# Shaping a minibinder against a bacterial TfoX domain protein

A phenylalanine on a loop marked this site on the target, a bacterial TfoX domain protein. Beside it lay strands rich in aromatic and aliphatic side chains, with charged residues around the edges. The binder was a helical protein of 93 residues. Nothing was measured: the structures were computed, and every binding outcome was inferred from them.

Target: MPQKSEFVEYLVEMLQPLGTIRVKSMFGGWGFYADERFFAIVADDGFYVKVDDVSRGEFEAFDLKPFRYEVRDTKATLDYYEPPAAAMDDREMLCEWARKGIAAAERAQAKKKPRKKKK

Starting binder: SKEAIKEFLEAIENIIDRGSPNLEQEIDDLIQNFLKSRTIEIDDDDDDDDNEKEVRKIAIIFFQIRINKLAEEGDREEIKKEFEEFKKILLGQ

Co-folded model of the target and the binder:
């Protein structure tokens, strides 16, 4: 458990060029926000960024994999993909791939109900 | 929708309080049914914003994974602790 906290702190520091990054703890995993857009997760000591139909081909072309999990012999994935391994030690590259996650979150927000409740 | 979330949480709480030997299967089934119903019911008339819905989906899945790991380890007390936190997250507390 303490190891995940250090990894999250490292990621927040690396991602500083993206602006204000907020993290939220979730049952041994973490959620990442940029300007209130949920764009990435940490699970099982891995970092994964949001992917949609627009961006998926690029991640797959680099042979990048989605977060996979197994519950009671049922295997599933989330639409959150790892960045290239080289990015994890390269601030500019990590931010480049994280921006793809933010863009996917922006597209999702634009497609959903444009009229929100007054709050 | 808040009523649906409260009913979902109450059903999970009952499973945990009973100490069911099939706890993880029962919770997994509830989660799958809940996620299926939320997917079918496009949220056009829901109070929740898009960010809350995404966070809720991820929280449910992370909770499911966590509970299954804890059940495999036999740590029923920790399952109860994780559920109390799960309630807070889903109710926006």
């Amino acid at each position: 458990m303490p190891q995940k906290s250090e990894f999250v702190e490292y990621l927040v520091e690396m991602l500083q060029p993206l602006g204000t990054i907020r993290v939220k703890s979730m049952f041994g995993g973490w959620g990442f926000y940029a300007d209130e857009r949920f764009f990435a997760i940490v699970a099982d000591d891995g970092f994964y960024v949001k992917v949609d139909d627009v961006s998926r081909g690029e991640f797959e072309a680099f042979d990048l994999k989605p977060f996979r999990y197994e519950v009671r012999d049922t295997k599933a994935t989330l639409d959150y993909y790892e960045p290239p391994a080289a990015a994890m030690d390269d601030r500019e590259m990590l931010c480049e791939w994280a921006r793809k996650g933010i863009a996917a979150a922006e597209r999702a927000q634009a497609k959903k109900k444009p009229r929100k409740k007054k709050k | 929708s808040k009523e649906a979330i409260k009913e979902f949480l109450e059903a999970i709480e009952n499973i945990i309080d009973r100490g069911s030997p099939n706890l993880e299967q029962e919770i997994d089934d509830l989660i799958q049914n809940f996620l299926k119903s939320r997917t079918i019911e496009i949220d056009d008339d829901d109070d929740d914003d898009d960010n809350e819905k995404e966070v809720r989906k991820i929280a449910i899945i992370f909770f499911q994974i966590r509970i299954n790991k804890l059940a495999e380890e036999g740590d029923r007390e920790e399952i109860k602790k994780e559920f109390e936190e799960f309630k807070k997250i889903l109710l926006g507390q």

The binder laid helix 3 across the strands, while helices 3 and 4 together surrounded that phenylalanine, the target's Phe27. Each design was made from the best binder so far, the baseline, and compared with it. Edited residues are always the binder's, and their contact partners the target's.

## 1. D46N, I58A and F63V

Asp46, in a loop, had no steady partner. On helix 3, Ile58 sat among the target's Met26, Phe38, Leu78 and Tyr80, and Phe63 met Phe27. So edited, the binder was predicted to bind far less strongly.

No reliable pose emerged. Shrinking two hydrophobic side chains probably removed too much packing, though neither edit was tested alone.

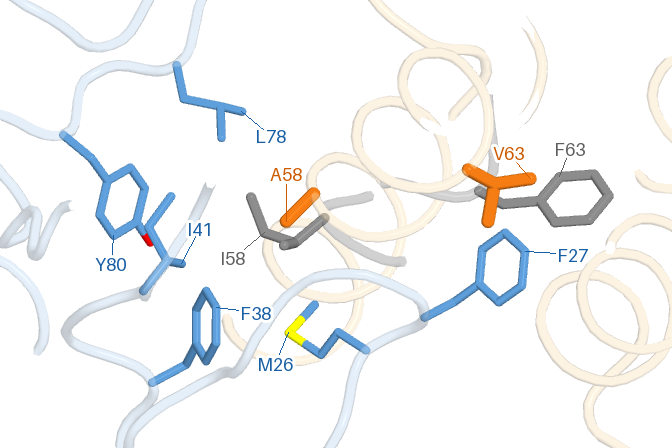
I58A and F63V near Met26, Phe27 and Phe38, with old side chains gray, new ones orange and target residues blue. These views use one predicted model apiece and draw its polar contacts as dashes; only those that persist from model to model count as bonds in the text.

## 2. Q25E, Q64R and I65L

Gln25 on helix 2 touched the target's Arg72; on helix 3, Gln64 touched Val71, and Ile65 lay against Phe67 and Tyr69. The variant showed essentially unchanged predicted binding.

Glu25 formed a salt bridge with Arg72, Arg64 added a hydrogen bond to Thr74, and Leu65 traded Phe67 for Val71. The new polar bonds brought no net gain, perhaps because water competes well at the rim.

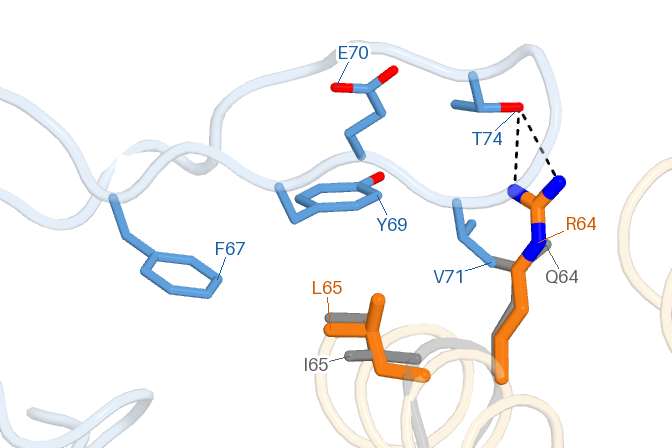
I65L and Q64R beside the target's Phe67, Tyr69, Val71 and Thr74.

## 3. D49S and I65L

Asp49, in the loop before helix 3, had no steady contact, and Ile65 was again changed beside Phe67 and Tyr69. With both edits in place, the binder roughly matched the baseline in the prediction.

Ser49 reached the target's Gln109, and Leu65 kept only Tyr69. Either aliphatic isomer seemed to suit this aromatic patch.

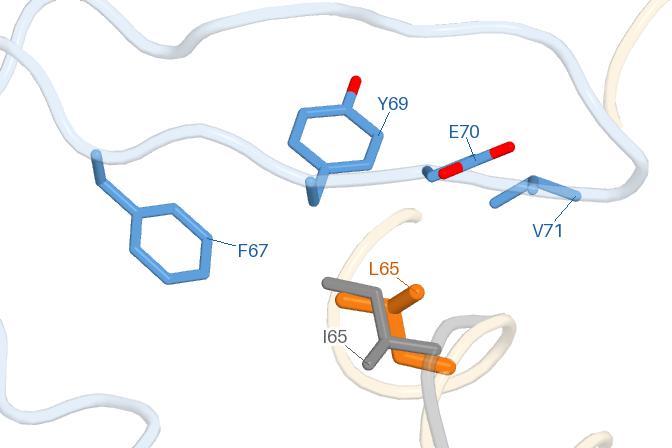
I65L facing the target's Phe67 and Tyr69.

## 4. E24Q, A59K and F86L

Glu24 grazed the target's Arg72, Ala59 brushed Met26 and Phe27, and Phe86 on helix 4 rested against Phe27. The edited binder was expected to bind about as strongly.

Gln24 had no steady partner, Lys59 lay along Met26, and Leu86 still met Phe27. An aromatic ring was apparently dispensable at 86.

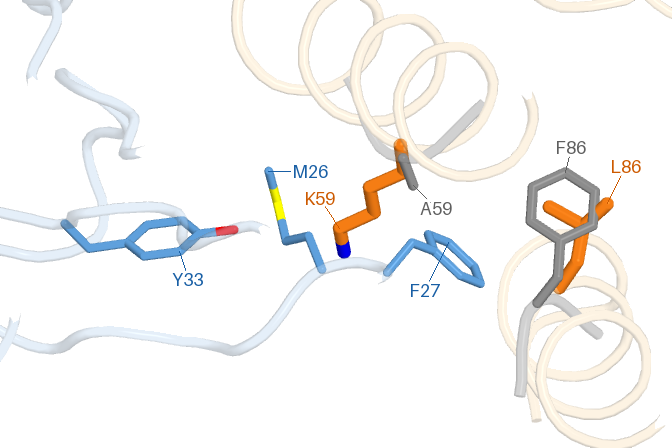
A59K and F86L near the target's Met26 and Phe27.

## 5. N51L and E82Y

Asn51, early in helix 3, touched the target's Tyr33 and hydrogen-bonded to the backbone of Phe38. Glu82 on helix 4 only skimmed Phe27. This variant showed much poorer predicted binding.

Leu51 lodged among Arg37, Phe38, Lys50 and Ala105, and Tyr82 met Phe27, but the binder's Ile58 lost Leu78. Leucine's side chain cannot hydrogen-bond to a backbone, a plausible cause, although the tyrosine may also have cost something.

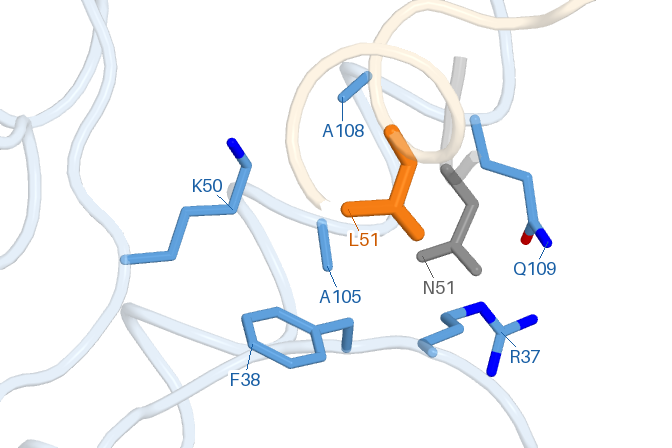
N51L near the target's Arg37, Phe38 and Lys50, with the old binder laid onto the new pose.

## 6. Q25L, D28E and F63I

Gln25 touched the target's Arg72, Asp28 formed a salt bridge with it, and Phe63 met Phe27. With these edits, the modelled binder fell far short of the baseline.

Leu25 drew away from Arg72, and the salt bridge passed from position 28 to the binder's Asp29. Ile63 still touched Phe27, but a branched side chain may be a poor substitute for a ring there.

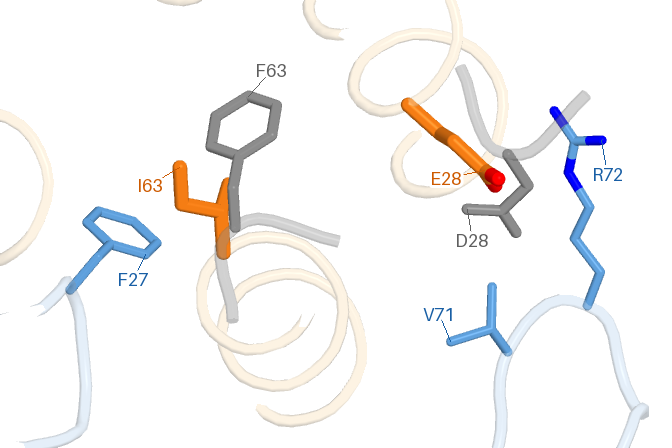
D28E and F63I with the target's Arg72 and Phe27.

## 7. R66K and E85K

Arg66 on helix 3 and Glu85 on helix 4 both flanked the target's Phe27. With lysine at each, the binder was predicted to bind just about as strongly.

Lys66 kept the contact, presumably through its aliphatic stem, while Lys85 made only a glancing one. Even a charge reversal seemed tolerable at 85.

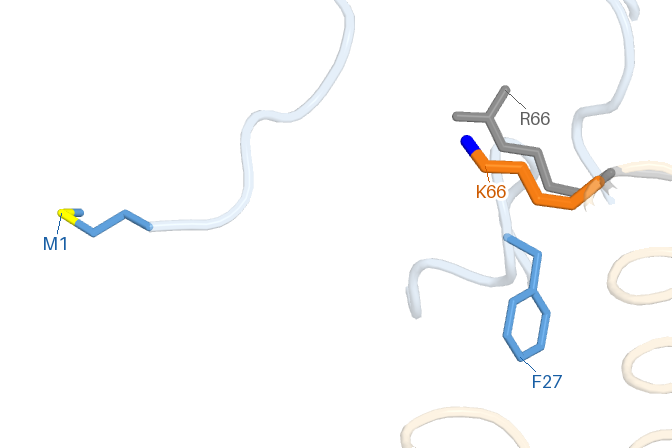
R66K beside the target's Phe27 and Met1.

## 8. E24K, Q25E and F86Q

Glu24 grazed the target's Arg72, Gln25 touched it, and Phe86 rested against Phe27. The variant's computed binding was far poorer.

Lys24 had no steady partner, Glu25 hardly reached Arg72, and the binder's Asp29 replaced Asp28 in the salt bridge. Gln86 touched Phe27 and hydrogen-bonded to its backbone, but the binder's Ile89 lost that residue. Since Q25E had been tolerated in design 2, suspicion fell on a polar group in the hydrophobic cradle, or a lysine near Arg72.

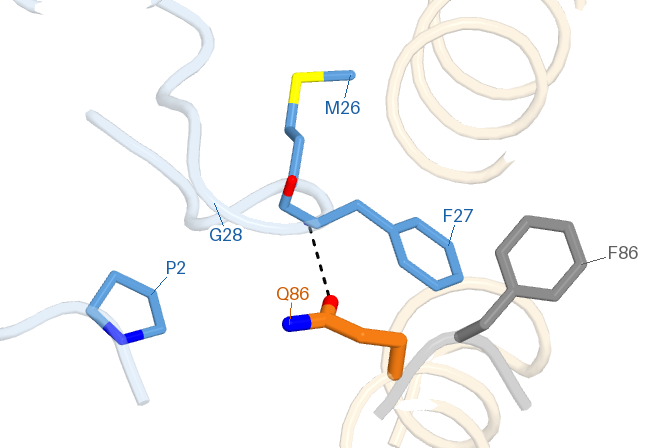
F86Q near the target's Met26, Phe27 and Gly28, with the old binder laid onto the new pose.

## 9. D50E and I61V

Asp50, at the start of helix 3, touched the target's Lys112, and Ile61 lay against Tyr69 and Leu78. With both edits in place, the binder outperformed the baseline in the prediction and replaced it.

Glu50 extended along Ala108, Gln109 and Lys112, with a backbone hydrogen bond to Gln109. Val61 kept both partners. The longer acid may have fitted this lysine-rich stretch better, or the smaller valine may have eased the helix into place.

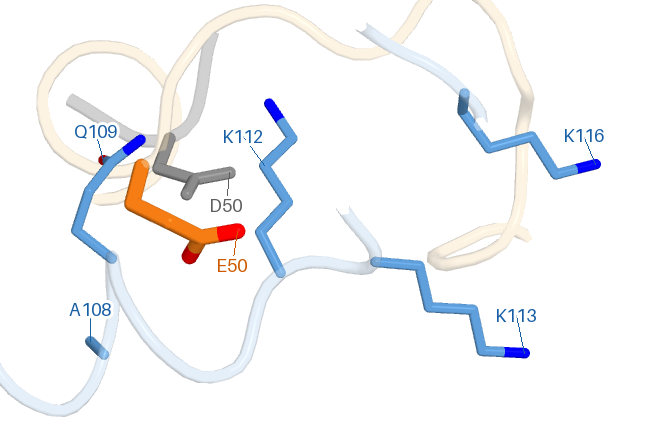
D50E alongside the target's Ala108, Gln109 and Lys112.

## 10. F63H and Q64N

Phe63 met the target's Phe27, and Gln64 touched Val71. Edited this way, the binder was expected to bind much less strongly.

His63 still contacted Phe27, while the shorter Asn64 scarcely reached Val71. Histidine's smaller, more polar ring may not replace a phenyl group, consistent with the earlier losses involving position 63.

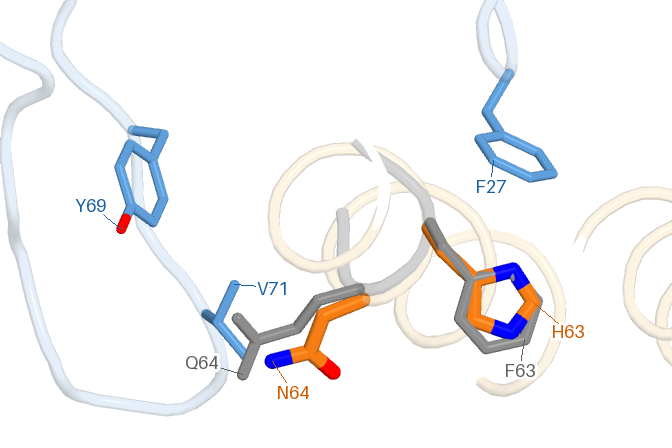
Q64N and F63H near the target's Val71, Tyr69 and Phe27.

## 11. V55D and V61L

Val55 sat against the target's Lys24, Tyr33 and Phe38, and Val61 against Tyr69 and Leu78. The variant showed poorer predicted binding.

Asp55 gained a salt bridge to Lys24, a hydrogen bond to Tyr33 and contact with Met26, while Leu61 lost Tyr69. Stripping water from a carboxylate beside aromatic rings may have cost more than those bonds repaid, or leucine may have fitted badly.

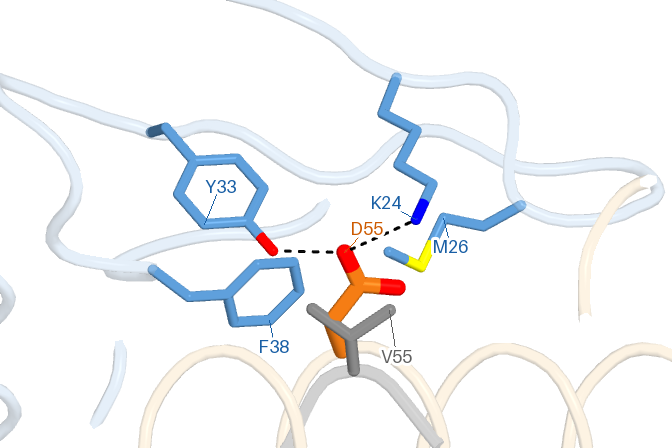
V55D among the target's Lys24, Met26, Tyr33 and Phe38.

## 12. D28T, N68K and F86L

Asp28 held its salt bridge to the target's Arg72, Asn68 on helix 3 touched Val71, and Phe86 rested against Phe27. With these edits, the binder was predicted to outperform the baseline, and all were carried forward.

Thr28 only brushed Val71 and Arg72, Lys68 grazed Glu70, and Leu86 kept Phe27. The binder's Gln32 picked up Val71 as Gln64 let go. These contacts did not explain the gain, though the Asp28 salt bridge was evidently dispensable.

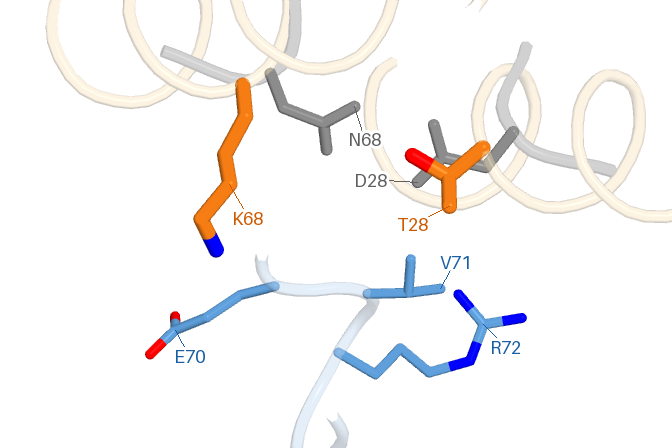
D28T and N68K near the target's Glu70, Val71 and Arg72.

## 13. Q32F, E50R and E52P

Gln32 on helix 2 touched the target's Val71, Glu50 ran along Ala108, Gln109 and Lys112, and Glu52 had no steady partner. So edited, the binder was predicted to bind less strongly.

Phe32 spread over Val71, Arg72 and Thr74, and Pro52 skimmed Lys112. Arg50 turned to Arg37 and a salt bridge with Glu36, abandoning its old partners, and the binder's Asn51 lost its hydrogen bond to Phe38. Charge repulsion, or proline disturbing the helix, could have been responsible.

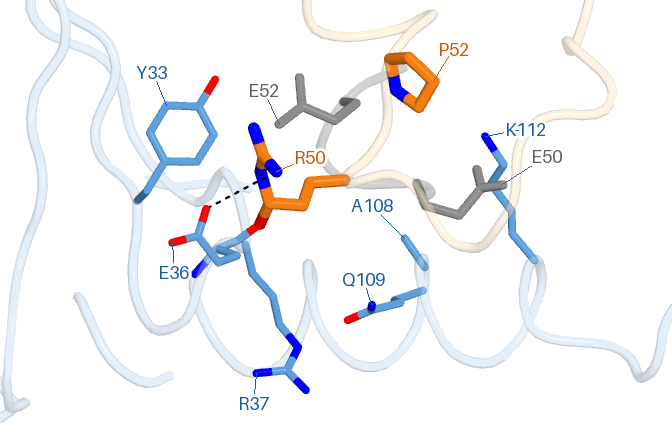
E50R and E52P near the target's Glu36, Arg37, Gln109 and Lys112.

## 14. I65L and R66K

Ile65 lay against the target's Phe67 and Tyr69, and Arg66 flanked Phe27. The variant showed about the same computed binding.

Both new side chains kept those partners, suggesting again that these positions accept close chemical relatives.

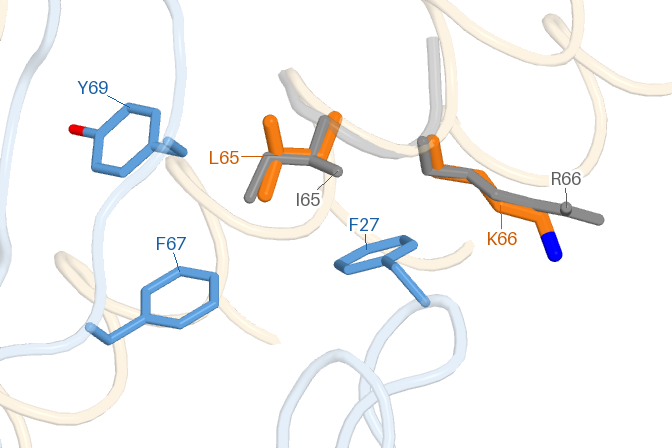
I65L and R66K with the target's Phe27, Phe67 and Tyr69.

## 15. D48N and F63L

Asp48, in the loop, made a backbone hydrogen bond with the target's Lys112, and Phe63 met Phe27. With both replaced, the binder badly underperformed the baseline in the prediction.

Asn48 bonded to Gln109 instead, and Leu63 still touched Phe27. Losing an acid near the target's lysines may have hurt, but valine, isoleucine, histidine and now leucine at 63 had all accompanied large drops, pointing toward the phenyl ring.

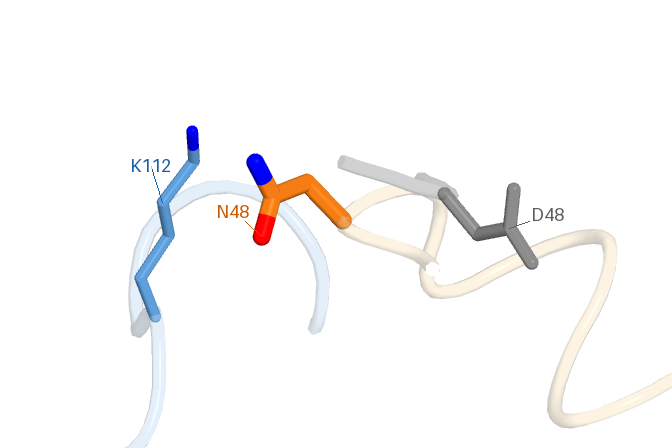
D48N beside the target's Lys112.

## 16. E54N and V61F

Glu54 on helix 3 touched the target's Phe38 and Tyr80, with a salt bridge to Lys50 and a hydrogen bond to Tyr80. Val61 lay against Tyr69 and Leu78. The edited binder was expected to bind far less strongly.

Asn54 kept only the hydrogen bond. Phe61 added Phe67, but the binder's Glu50 lost Gln109. Both the missing charge and extra bulk unseating the helix were plausible causes.

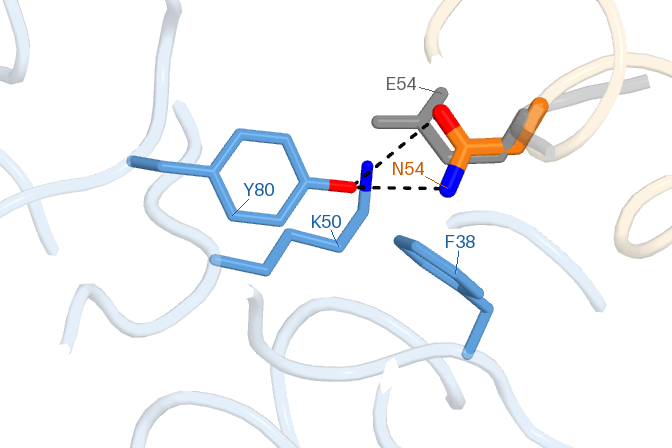
E54N near the target's Phe38, Lys50 and Tyr80.

## 17. I58E and L86G

Ile58 sat among the target's Met26, Phe38, Leu78 and Tyr80, and Leu86 rested against Phe27. This variant showed much poorer predicted binding.

Glu58 retained only Leu78 and Tyr80, and Gly86 all but lost Phe27. A charge in a hydrophobic hollow and a glycine in a helix were both likely liabilities.

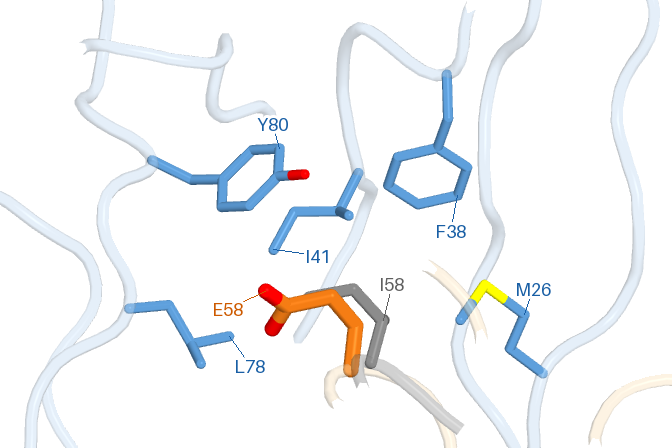
I58E among the target's Met26, Phe38, Leu78 and Tyr80.

## 18. Q32I, N33D and R66K

Gln32 touched the target's Val71, Asn33 had no steady partner, and Arg66 flanked Phe27. With these edits in place, the modelled binder roughly matched the baseline.

Ile32 kept Val71, Asp33 stayed free, and Lys66 kept Phe27. A more hydrophobic side chain at this edge apparently added little.

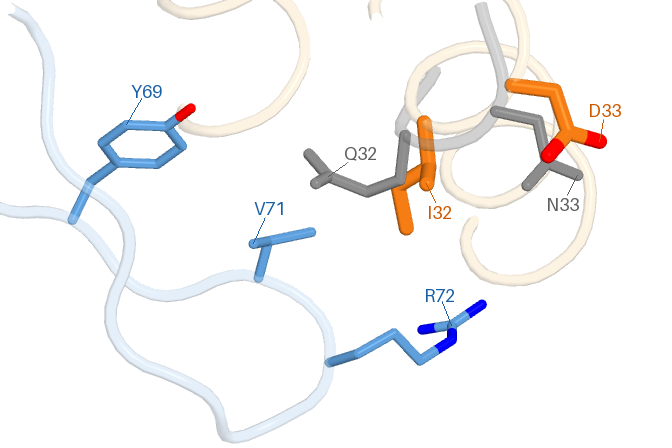
Q32I and N33D near the target's Val71 and Arg72.

## The final binder and what the target wants

Design 12 was the best overall, carrying D28T, D50E, I61V, N68K and F86L. It was predicted to bind better than the start, with a confidently modelled interface.

Final binder: SKEAIKEFLEAIENIIDRGSPNLEQEITDLIQNFLKSRTIEIDDDDDDDENEKEVRKIAIVFFQIRIKKLAEEGDREEIKKEFEELKKILLGQ

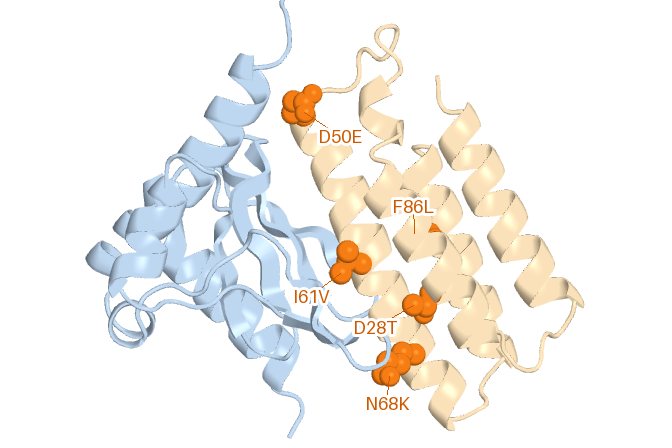
The final complex, with the target pale blue, the binder pale orange and side chains that differ from the start as orange spheres.

Because edits always came in groups, single-position preferences remained inferences. The predictions favored a hydrophobic face on the binder's helix 3: Val55, Ile58 and a compact Val61 against the strands, and isoleucine or leucine at 65. Phe62, never edited, lay among the target's Met26, Phe27, Gly29, Ile41 and Ala43. Around the target's Phe27, they favored phenylalanine at binder position 63, leucine or phenylalanine at 86, and arginine or lysine at 66.

At the polar end, they favored the binder's Glu50 along the target's Ala108, Gln109 and Lys112, its Asn51 bonded to the backbone of Phe38, and its Glu54 paired with Lys50 and Tyr80. They weighed against acids at 55 or 58, alanine at 58, extra bulk at 61, arginine at 50, glutamine or glycine at 86, and every tested replacement for Phe63. New salt bridges and hydrogen bonds did not reliably improve predicted binding.